Designing an antibody Fv against a bacterial DUF6953 family protein

A tyrosine on one helix of the target, a bacterial DUF6953 family protein, meets both chains of the antibody Fv studied here. Around it lie two glutamates, a hydrophobic patch, a polar turn between two strands and some arginines.

Target sequence: MTTAAVAEWMLAQVRERGMLEQEVAVYAIFRQFGAEFTYTNENGSPAIARPVLNAFKRLSGDEVVWSRADRSWRLREHYDRVGRQQE

Starting design: VH: EVQLVESGGGLVQPGGSLRLSCAASGFTSSDLDIHWVRQAPGKGLEWVASIKTKVDYTSYADSVKGRFTISADTSKNTAYLQMNSLRAEDTAVYYCARFEYDDSGSDYRYLGAAYWGQGTLVTVSS VL: DIQMTQSPSSLSASVGDRVTITCRASQSIENRLAWYQQKPGKAPKLLIYSASSLYSGVPSRFSGSRSGTDFTLTISSLQPEDFATYYCQQFEALLLIITFGQGTKVEIK

A model of the two together, with the target as the first chain:
């Protein structure tokens, strides 16, 4: 299993379902791909390994945005601001 | 008001079964993340089992694996601990607890088990 | 498996004393440690989270610190209501595993 494979899975989830919640993603990645793609961050929260997030960002480009309010990745809408981070 | 209430404790013979309930109220999320912690008389706290319903994940202490089953009914905001093949060393007060998270920042922040029930006594004795 | 070794198992102190309780993790847990107070017949109360952060409503005489895998709970001036048993606790969120230290009973001298 590779970081590219995990990133491709993440993009497929966003495309198929319209969104991917971070908490759901991290546990799914842990179970399906293994512990090396996840960690517990300094806040005590489960997190996705940075190489995976970097690969996902490169792969998804402008197609995907991060919603802070929903703690989720979703498909970009026409009303979204420039950049990956949204409210 | 946030509240956890345990029930279902009692006296049971070795090898018997009991089902404990942990009713949650006052929480804003329909997700049910519950941890069972027990305390034998005069002893310290011992984690038993956990459930995180959002991701369908359960975990068990080695001392109870294969004998205890944690489950939940989110429509009733209630978690359950099914205890089978009970032994004398299972005698304890059983607490349910819920962790608090601060989600106001960029990531969740784990704050520990801020919410506890009053406990329910299980006595396993001949 | 992460083990939490707490010391001392008990101590006697007077009102006004500075009390220090330690907990050692068997491997790195960074700052992911909580402290609890428990009085007889009551459920535990959360005091400290993230090794050193004071939980809401907890008196400022309680503080926590970390040095590597060693963690310390300090009560700067012991009060009558502080006679209780104290526990440290770590949590592995991905595994949903909780580990408590053995506890420290603080008794009146």
């Amino acid at each position: 299993m590779t970081t590219a494979a995990v990133a491709e899975w993440m993009l497929a989830q966003v495309r198929e379902r319209g969104m991917l919640e971070q908490e759901v993603a991290v546990y799914a990645i842990f179970r399906q791909f293994g512990a090396e793609f996840t960690y517990t961050n300094e806040n005590g929260s489960p997190a996705i390994a940075r190489p995976v997030l970097n690969a996902f960002k490169r792969l998804s480009g402008d197609e995907v945005v991060w919603s802070r309010a929903d703690r989720s990745w979703r498909l970009r809408e026409h009303y979204d601001r420039v950049g990956r981070q949204q409210e | 008001e946030v509240q956890l209430v345990e029930s279902g404790g009692g006296l049971v013979q070795p090898g018997g079964s009991l089902r404990l309930s942990c009713a949650a109220s006052g929480f804003t999320s329909s997700d049910l993340d519950i941890h069972w912690v027990r305390q034998a008389p005069g002893k310290g706290l011992e984690w038993v089992a956990s459930i995180k319903t959002k991701v369908d994940y359960t975990s068990y202490a080695d001392s109870v694996k294969g004998r205890f089953t944690i489950s939940a009914d989110t429509s009733k905001n209630t978690a359950y601990l099914q205890m089978n093949s009970l032994r004398a060393e299972d005698t304890a007060v059983y607490y349910c607890a819920r962790f608090e998270y601060d989600d106001s920042g960029s990531d969740y922040r784990y704050l520990g088990a801020a919410y506890w029930g009053q406990g329910t006594l299980v006595t396993v004795s001949s | 498996d992460i083990q939490m070794t707490q010391s001392p198992s008990s101590l006697s102190a007077s009102v006004g004393d500075r009390v220090t309780i330690t907990c050692r993790a068997s491997q790195s847990i960074e700052n992911r440690l909580a402290w609890y107070q428990q009085k007889p017949g009551k459920a535990p109360k959360l005091l400290i989270y993230s090794a050193s952060s004071l939980y809401s409503g907890v008196p400022s005489r309680f503080s926590g610190s970390r040095s590597g895998t060693d963690f310390t709970l300090t009560i700067s001036s012991l009060q009558p209501e502080d006679f209780a048993t104290y526990y440290c606790q770590q949590f592995e969120a991905l595994l949903l595993i909780i580990t408590f230290g053995q506890g420290t009973k603080v008794e009146i001298k």

All structures and outcomes here are computed, and none has been checked by experiment. H: and L: mark the binder's heavy and light chains, and residues without a prefix belong to the target. Numbering runs sequentially along each chain, following no antibody scheme.

At the start, CDR-H2 and CDR-L3 share that tyrosine, Tyr27. H:Lys52 and H:Lys54 pair with Glu23, and H:Lys54 also reaches Glu21. CDR-L3 covers Phe30 and Pro46, while CDR-H3 follows the turn from Asn41 to Ser45 and meets Arg71. Each step alters the parent sequence, meaning the best design so far, and is judged against it.

Q: Step 1 combines H:Tyr110Phe with L:Leu96Gln. In CDR-H3, H:Tyr110 shares a backbone hydrogen bond with Asn43 and rests on Gly44, while L:Leu96 in CDR-L3 has no lasting contact. What follows?

A: Predicted affinity decreases, so the parent sequence stays. H:Phe110 keeps the old contacts, L:Gln96 hydrogen-bonds to Tyr27, and H:Val55 gains packing against Val24. These contacts do not explain the decrease, and neither replacement can be blamed alone.

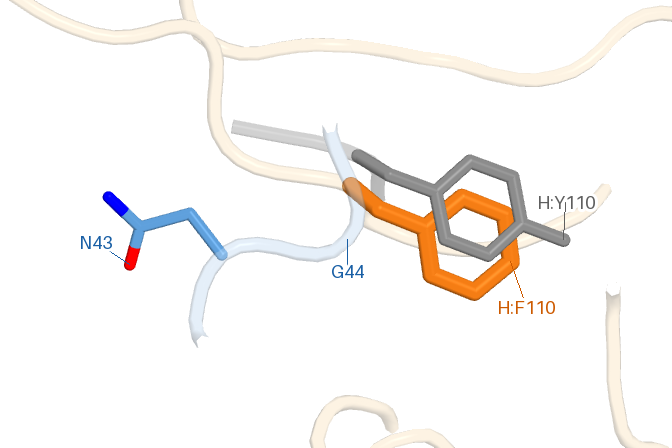
H:Tyr110Phe beside Asn43 and Gly44, with the old side chain gray, the new one orange and target residues blue. The close-ups each come from a single predicted structure, whose polar contacts are dashed; some don't hold up in repeat predictions, and the text doesn't count them.

Q: L:Arg32 in CDR-L1 lies against Thr40 and Gly44. What does L:Arg32Gln do in step 2?

A: It is predicted to be advantageous and enters the parent sequence. Glutamine keeps the same partners, although L:Leu94 leaves Tyr39. A shorter, neutral side chain may suit this uncharged spot, since partly burying an unpaired charge is costly.

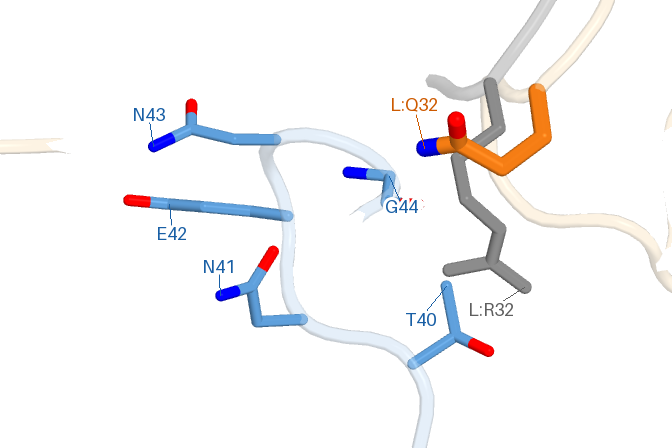
L:Arg32Gln with the target stretch from Thr40 to Gly44.

Q: H:Ser106 in CDR-H3 only grazes Arg68 and Arg71. How does step 3, H:Ser106Glu, fare?

A: Predicted affinity decreases sharply, and serine stays. Glutamate forms a salt bridge with Arg68 and bonds through its backbone to Arg71. H:Arg109 also gains a backbone hydrogen bond to Ser45, and L:Leu94 meets Tyr27. These apparent gains leave the large loss unexplained.

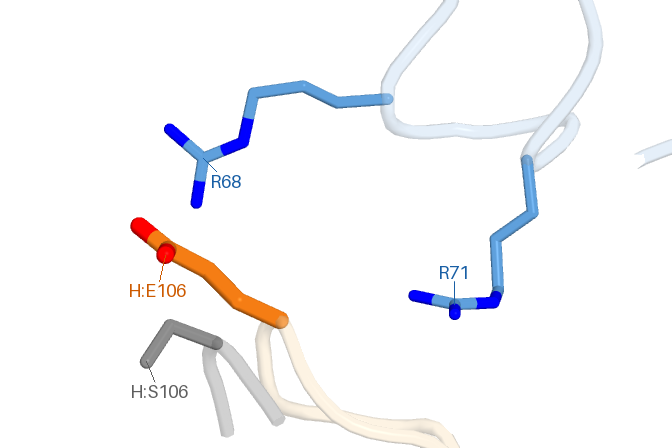
H:Ser106Glu with Arg68 and Arg71.

Q: Step 4 makes H:Tyr110Glu. The tyrosine now lies along Gly44, Ser45 and Pro46 while holding its backbone bond to Asn43. What is the effect?

A: The replacement is predicted to be damaging and is dropped. Glutamate only brushes Asn43 and Gly44, losing the bond and the packing. A short, negative side chain probably anchors this part of the loop poorly.

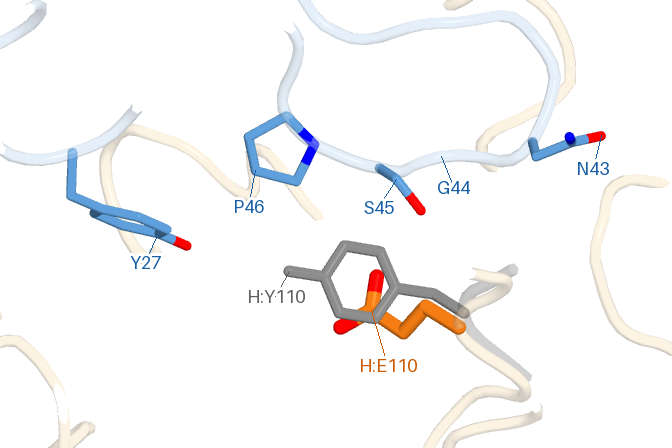
H:Tyr110Glu with Tyr27 and the stretch from Asn43 to Pro46.

Q: Step 5 pairs H:Asp56Glu in CDR-H2 with H:Gly105Asn in CDR-H3. The old residues make faint contact with Arg31 and Arg68, respectively. How does the pair compare?

A: Predicted affinity decreases, and neither is kept. H:Glu56 still only skims Arg31, and H:Asn105 finds no steady partner. The pair seems to add bulk without useful contact, though the separate effects are unknown.

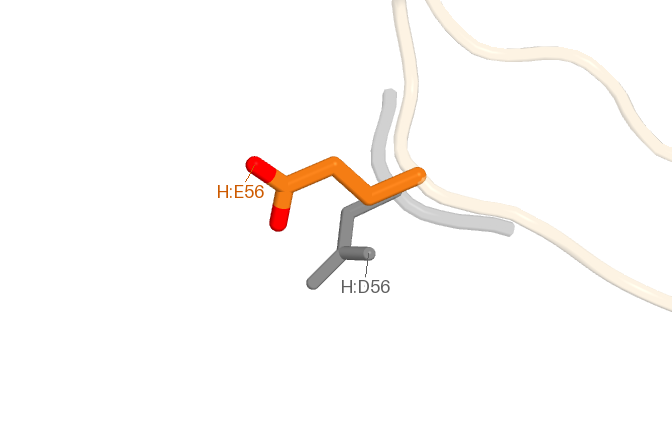
H:Asp56Glu, with no target residue close enough to draw.

Q: L:Asn31 in CDR-L1 sits just within reach of Glu42. What comes of L:Asn31Asp in step 6?

A: It is predicted to be damaging, so asparagine remains. Aspartate holds no steady contact, although L:Leu94 regains Tyr39. Because the side chain hardly changes shape, repulsion from Glu42 is a plausible cause.

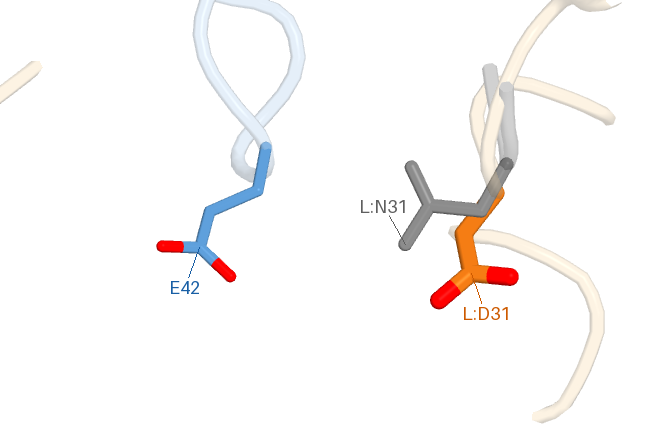
L:Asn31Asp with Glu42.

Q: H:Tyr108 in CDR-H3 leans on Arg71 and bonds through its backbone to Ser45. What happens with H:Tyr108Arg in step 7?

A: Predicted affinity increases, and the parent sequence takes the arginine. The Ser45 bond persists, and H:Asp103 gains a salt bridge with Arg71. That bridge may help outweigh the like charges now close together: H:Arg108 near Arg71, and H:Asp31 near Glu23.

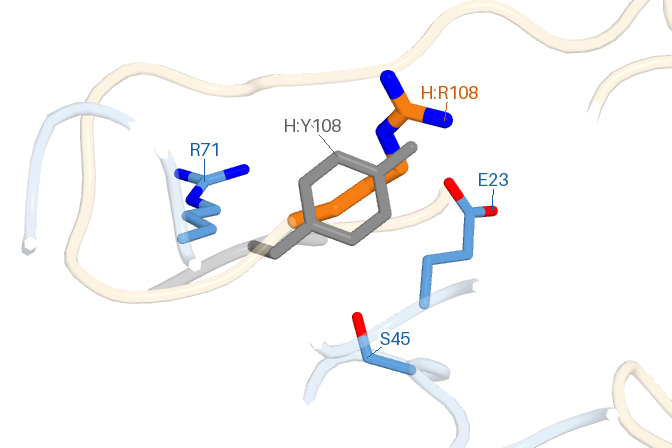
H:Tyr108Arg with Glu23, Ser45 and Arg71.

Q: Step 8 makes H:Ser106Glu in this new parent sequence, where the serine lightly touches Arg71. What is the result?

A: The replacement is predicted to be damaging and is discarded. Its backbone bonds to Arg71, but no bridge to Arg68 forms, and H:Asp107 loses a hydrogen bond to Asn43. Together with step 3, this suggests that the loop prefers a small residue here.

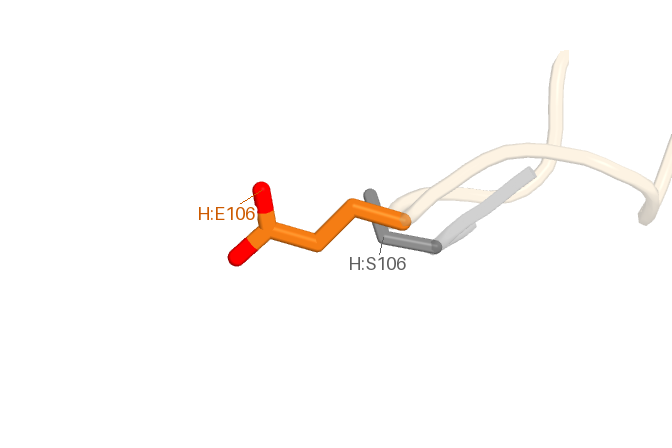
H:Ser106Glu, with no target residue near enough to be shown.

Q: L:Leu94 in CDR-L3 nestles against Phe30 and Pro46. How does L:Leu94Tyr perform in step 9?

A: Predicted affinity decreases greatly, so leucine stays. Tyrosine keeps those partners, adds Thr38 and Tyr39, and hydrogen-bonds to the backbones of Tyr39 and Ala47. However, H:Asp103 loses its backbone bond to Arg71, and H:Asp107 its bond to Asn43. The larger ring may shift the Fv at the expense of CDR-H3.

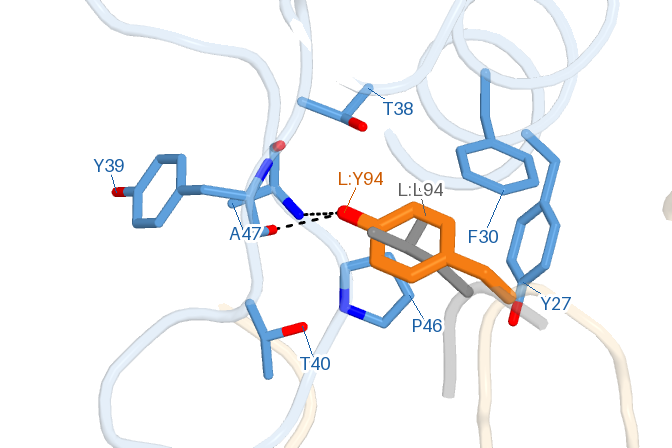
L:Leu94Tyr among Phe30, Thr38, Tyr39, Pro46 and Ala47.

Q: The backbone of H:Gly105 now hydrogen-bonds to Arg71. What does step 10, H:Gly105Phe, bring?

A: It is predicted to be damaging, and glycine is retained. The backbone bond survives, but the ring adds no packing, and the same H:Asp103 and H:Asp107 bonds disappear as in step 9. Glycine may allow a loop shape that larger residues resist, which would also fit step 5.

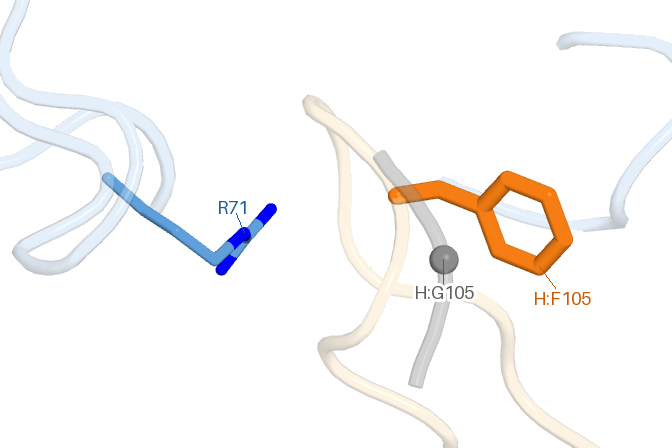
H:Gly105Phe with Arg71.

Q: Step 11 joins H:Ser106Tyr and H:Arg108Leu. The serine grazes Arg71, while the arginine lies near Arg71 and bonds through its backbone to Ser45. Which way does the prediction move?

A: Predicted affinity decreases, leaving the parent sequence unchanged. H:Tyr106 rests on Trp66 and makes a backbone bond to Arg71, and H:Leu108 keeps the Ser45 bond. Elsewhere, H:Val55 leaves Val24 and H:Arg109 loses a hydrogen bond to Asn43. Added bulk, lost positive charge or both could be responsible.

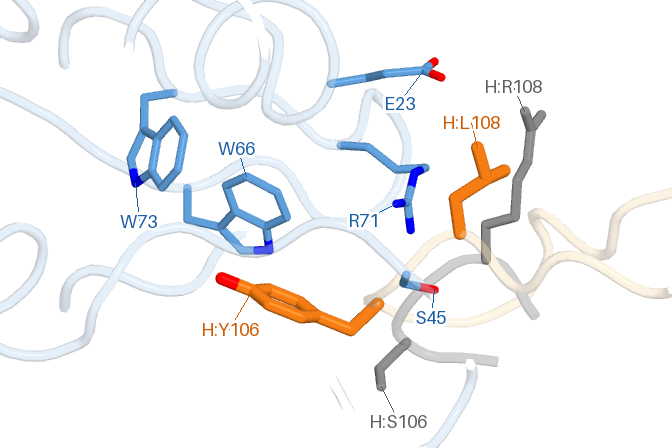
H:Ser106Tyr and H:Arg108Leu with Glu23, Ser45, Trp66, Arg71 and Trp73.

Q: H:Val55 in CDR-H2 sits against Val24 and Tyr27, its backbone bonded to Arg31. What does H:Val55Thr do in step 12?

A: Threonine is predicted to be damaging and is not kept. It preserves the Tyr27 and Arg31 contacts but trades Val24 for Glu23, against which H:Lys52 stops packing. The two side chains are similar in shape, so this helix face probably prefers a nonpolar one.

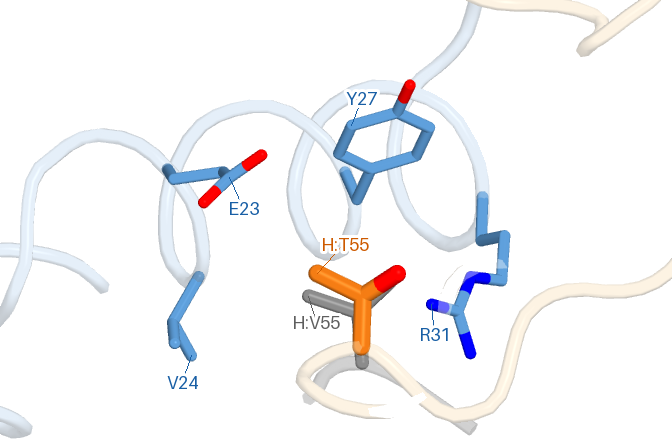
H:Val55Thr with Glu23, Val24, Tyr27 and Arg31.

Q: Step 13 makes H:Val55Lys, starting from the same contacts with Val24, Tyr27 and Arg31. How does lysine fare?

A: Predicted affinity decreases steeply, and valine stays. Lysine keeps only Val24. H:Tyr110 gains a hydrogen bond to Glu23, but that glutamate loses its H:Lys52 packing and H:Lys54 salt bridge, and H:Asp107 releases Asn43. A long, charged side chain seems to disturb the fit more widely than threonine does.

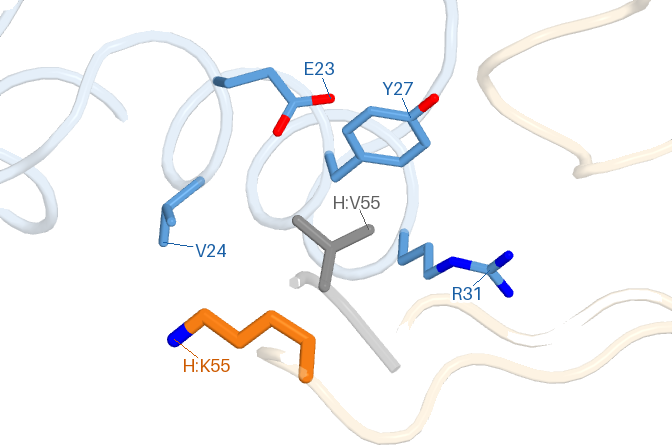
H:Val55Lys with Glu23, Val24, Tyr27 and Arg31.

Q: H:Asp31 in CDR-H1 lies near the similarly charged Glu23. What follows from H:Asp31Arg in step 14?

A: The reversal is predicted to be damaging and is set aside. Arginine forms salt bridges with Glu21 and Glu23, while H:Lys54 loses its bridge to Glu23. The new charge may simply compete for a partner that is already engaged.

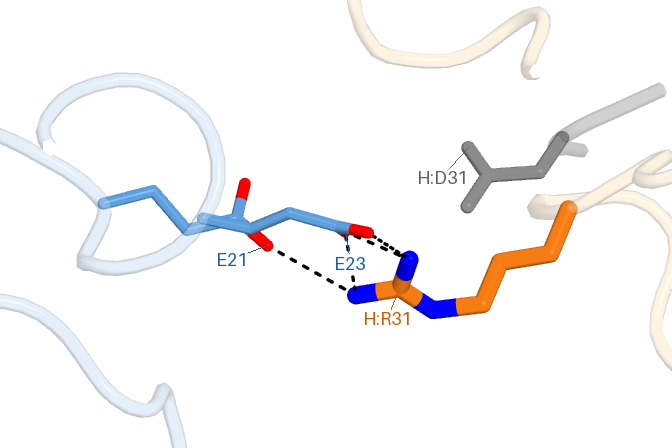
H:Asp31Arg with Glu21 and Glu23.

Q: Step 15 makes H:Tyr110Arg, where tyrosine bonds to the Asn43 backbone and covers Gly44, Ser45 and Pro46. What is the outcome?

A: Predicted affinity increases, and the replacement joins the parent sequence. Arginine keeps the Asn43 bond and Gly44 packing, gives up Ser45 and Pro46, and adds a hydrogen bond to the Gly44 backbone. L:Asn31 now bonds to the Glu42 backbone, while H:Val55 leaves Val24. The turn probably favors a long hydrogen-bond donor, which neither phenylalanine nor glutamate supplies.

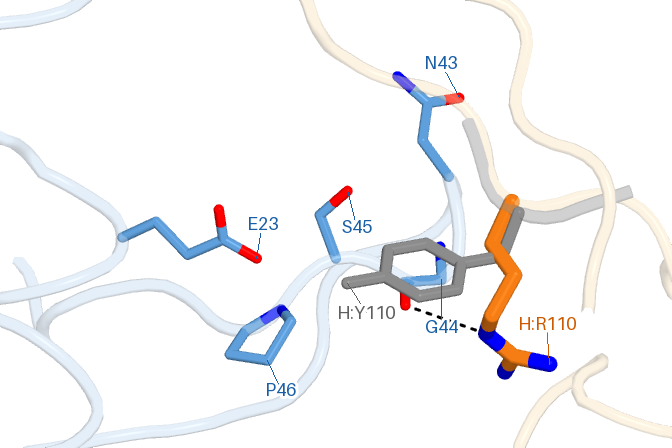
H:Tyr110Arg with Glu23 and the stretch from Asn43 to Pro46.

Q: Step 16 combines H:Tyr57Gly in CDR-H2 with L:Ala93Val in CDR-L3. H:Tyr57 rests on Tyr27, while L:Ala93 touches Pro46 and bonds through its backbone to Tyr27. How does this pair do?

A: It is predicted to be advantageous, and both replacements are kept. H:Gly57 gives up Tyr27 and only brushes Arg31. L:Val93 keeps alanine's contacts and adds Thr40, while H:Arg108 loses a salt bridge it had with Glu23. Valine may fill space better, or glycine may ease crowding, but neither is tested alone.

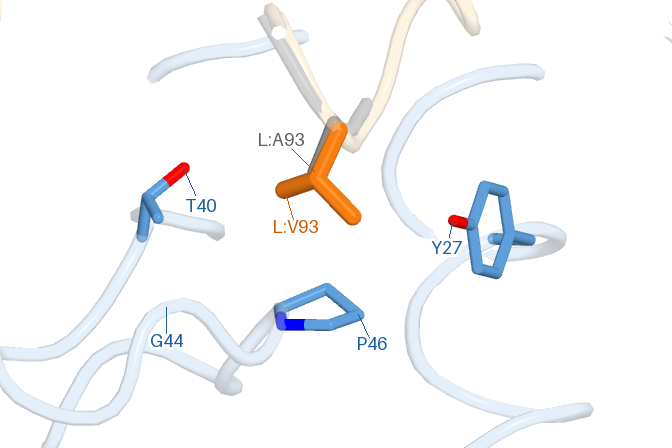
L:Ala93Val with Tyr27, Thr40, Gly44 and Pro46.

The best design carries L:Arg32Gln, H:Tyr108Arg, H:Tyr110Arg, H:Tyr57Gly and L:Ala93Val, and its predicted affinity is far above that of the start. Its interface is modelled with confidence.

Final design: VH: EVQLVESGGGLVQPGGSLRLSCAASGFTSSDLDIHWVRQAPGKGLEWVASIKTKVDGTSYADSVKGRFTISADTSKNTAYLQMNSLRAEDTAVYYCARFEYDDSGSDRRRLGAAYWGQGTLVTVSS VL: DIQMTQSPSSLSASVGDRVTITCRASQSIENQLAWYQQKPGKAPKLLIYSASSLYSGVPSRFSGSRSGTDFTLTISSLQPEDFATYYCQQFEVLLLIITFGQGTKVEIK

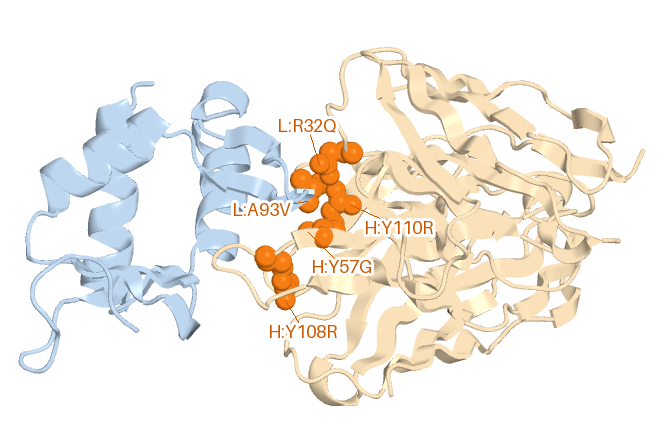
The whole final complex, with the target pale blue, the binder pale orange and side chains that differ from the start as orange spheres.

Along the target's helix and the patch around Phe30 and Pro46, the predictions favor modest nonpolar side chains: H:Val55, L:Leu94 and L:Val93, the last tested only alongside H:Gly57. H:Lys52 and H:Lys54 pair with the glutamates and L:Leu95 covers Phe30, although none of these was varied.

At the polar turn, the predictions favor neutral amides at L:31 and L:32 and arginines at H:108 and H:110. Small residues at H:105 and H:106 appear to suit the CDR-H3 shape that bonds to Asn43, Ser45 and Arg71. The predictions disfavor acids at L:31, H:106 and H:110, polar or charged residues at H:55, bulky rings at L:94 and H:105, and a competing arginine at H:31. A new salt bridge or extra packing is best weighed against what the rest of the interface gives up.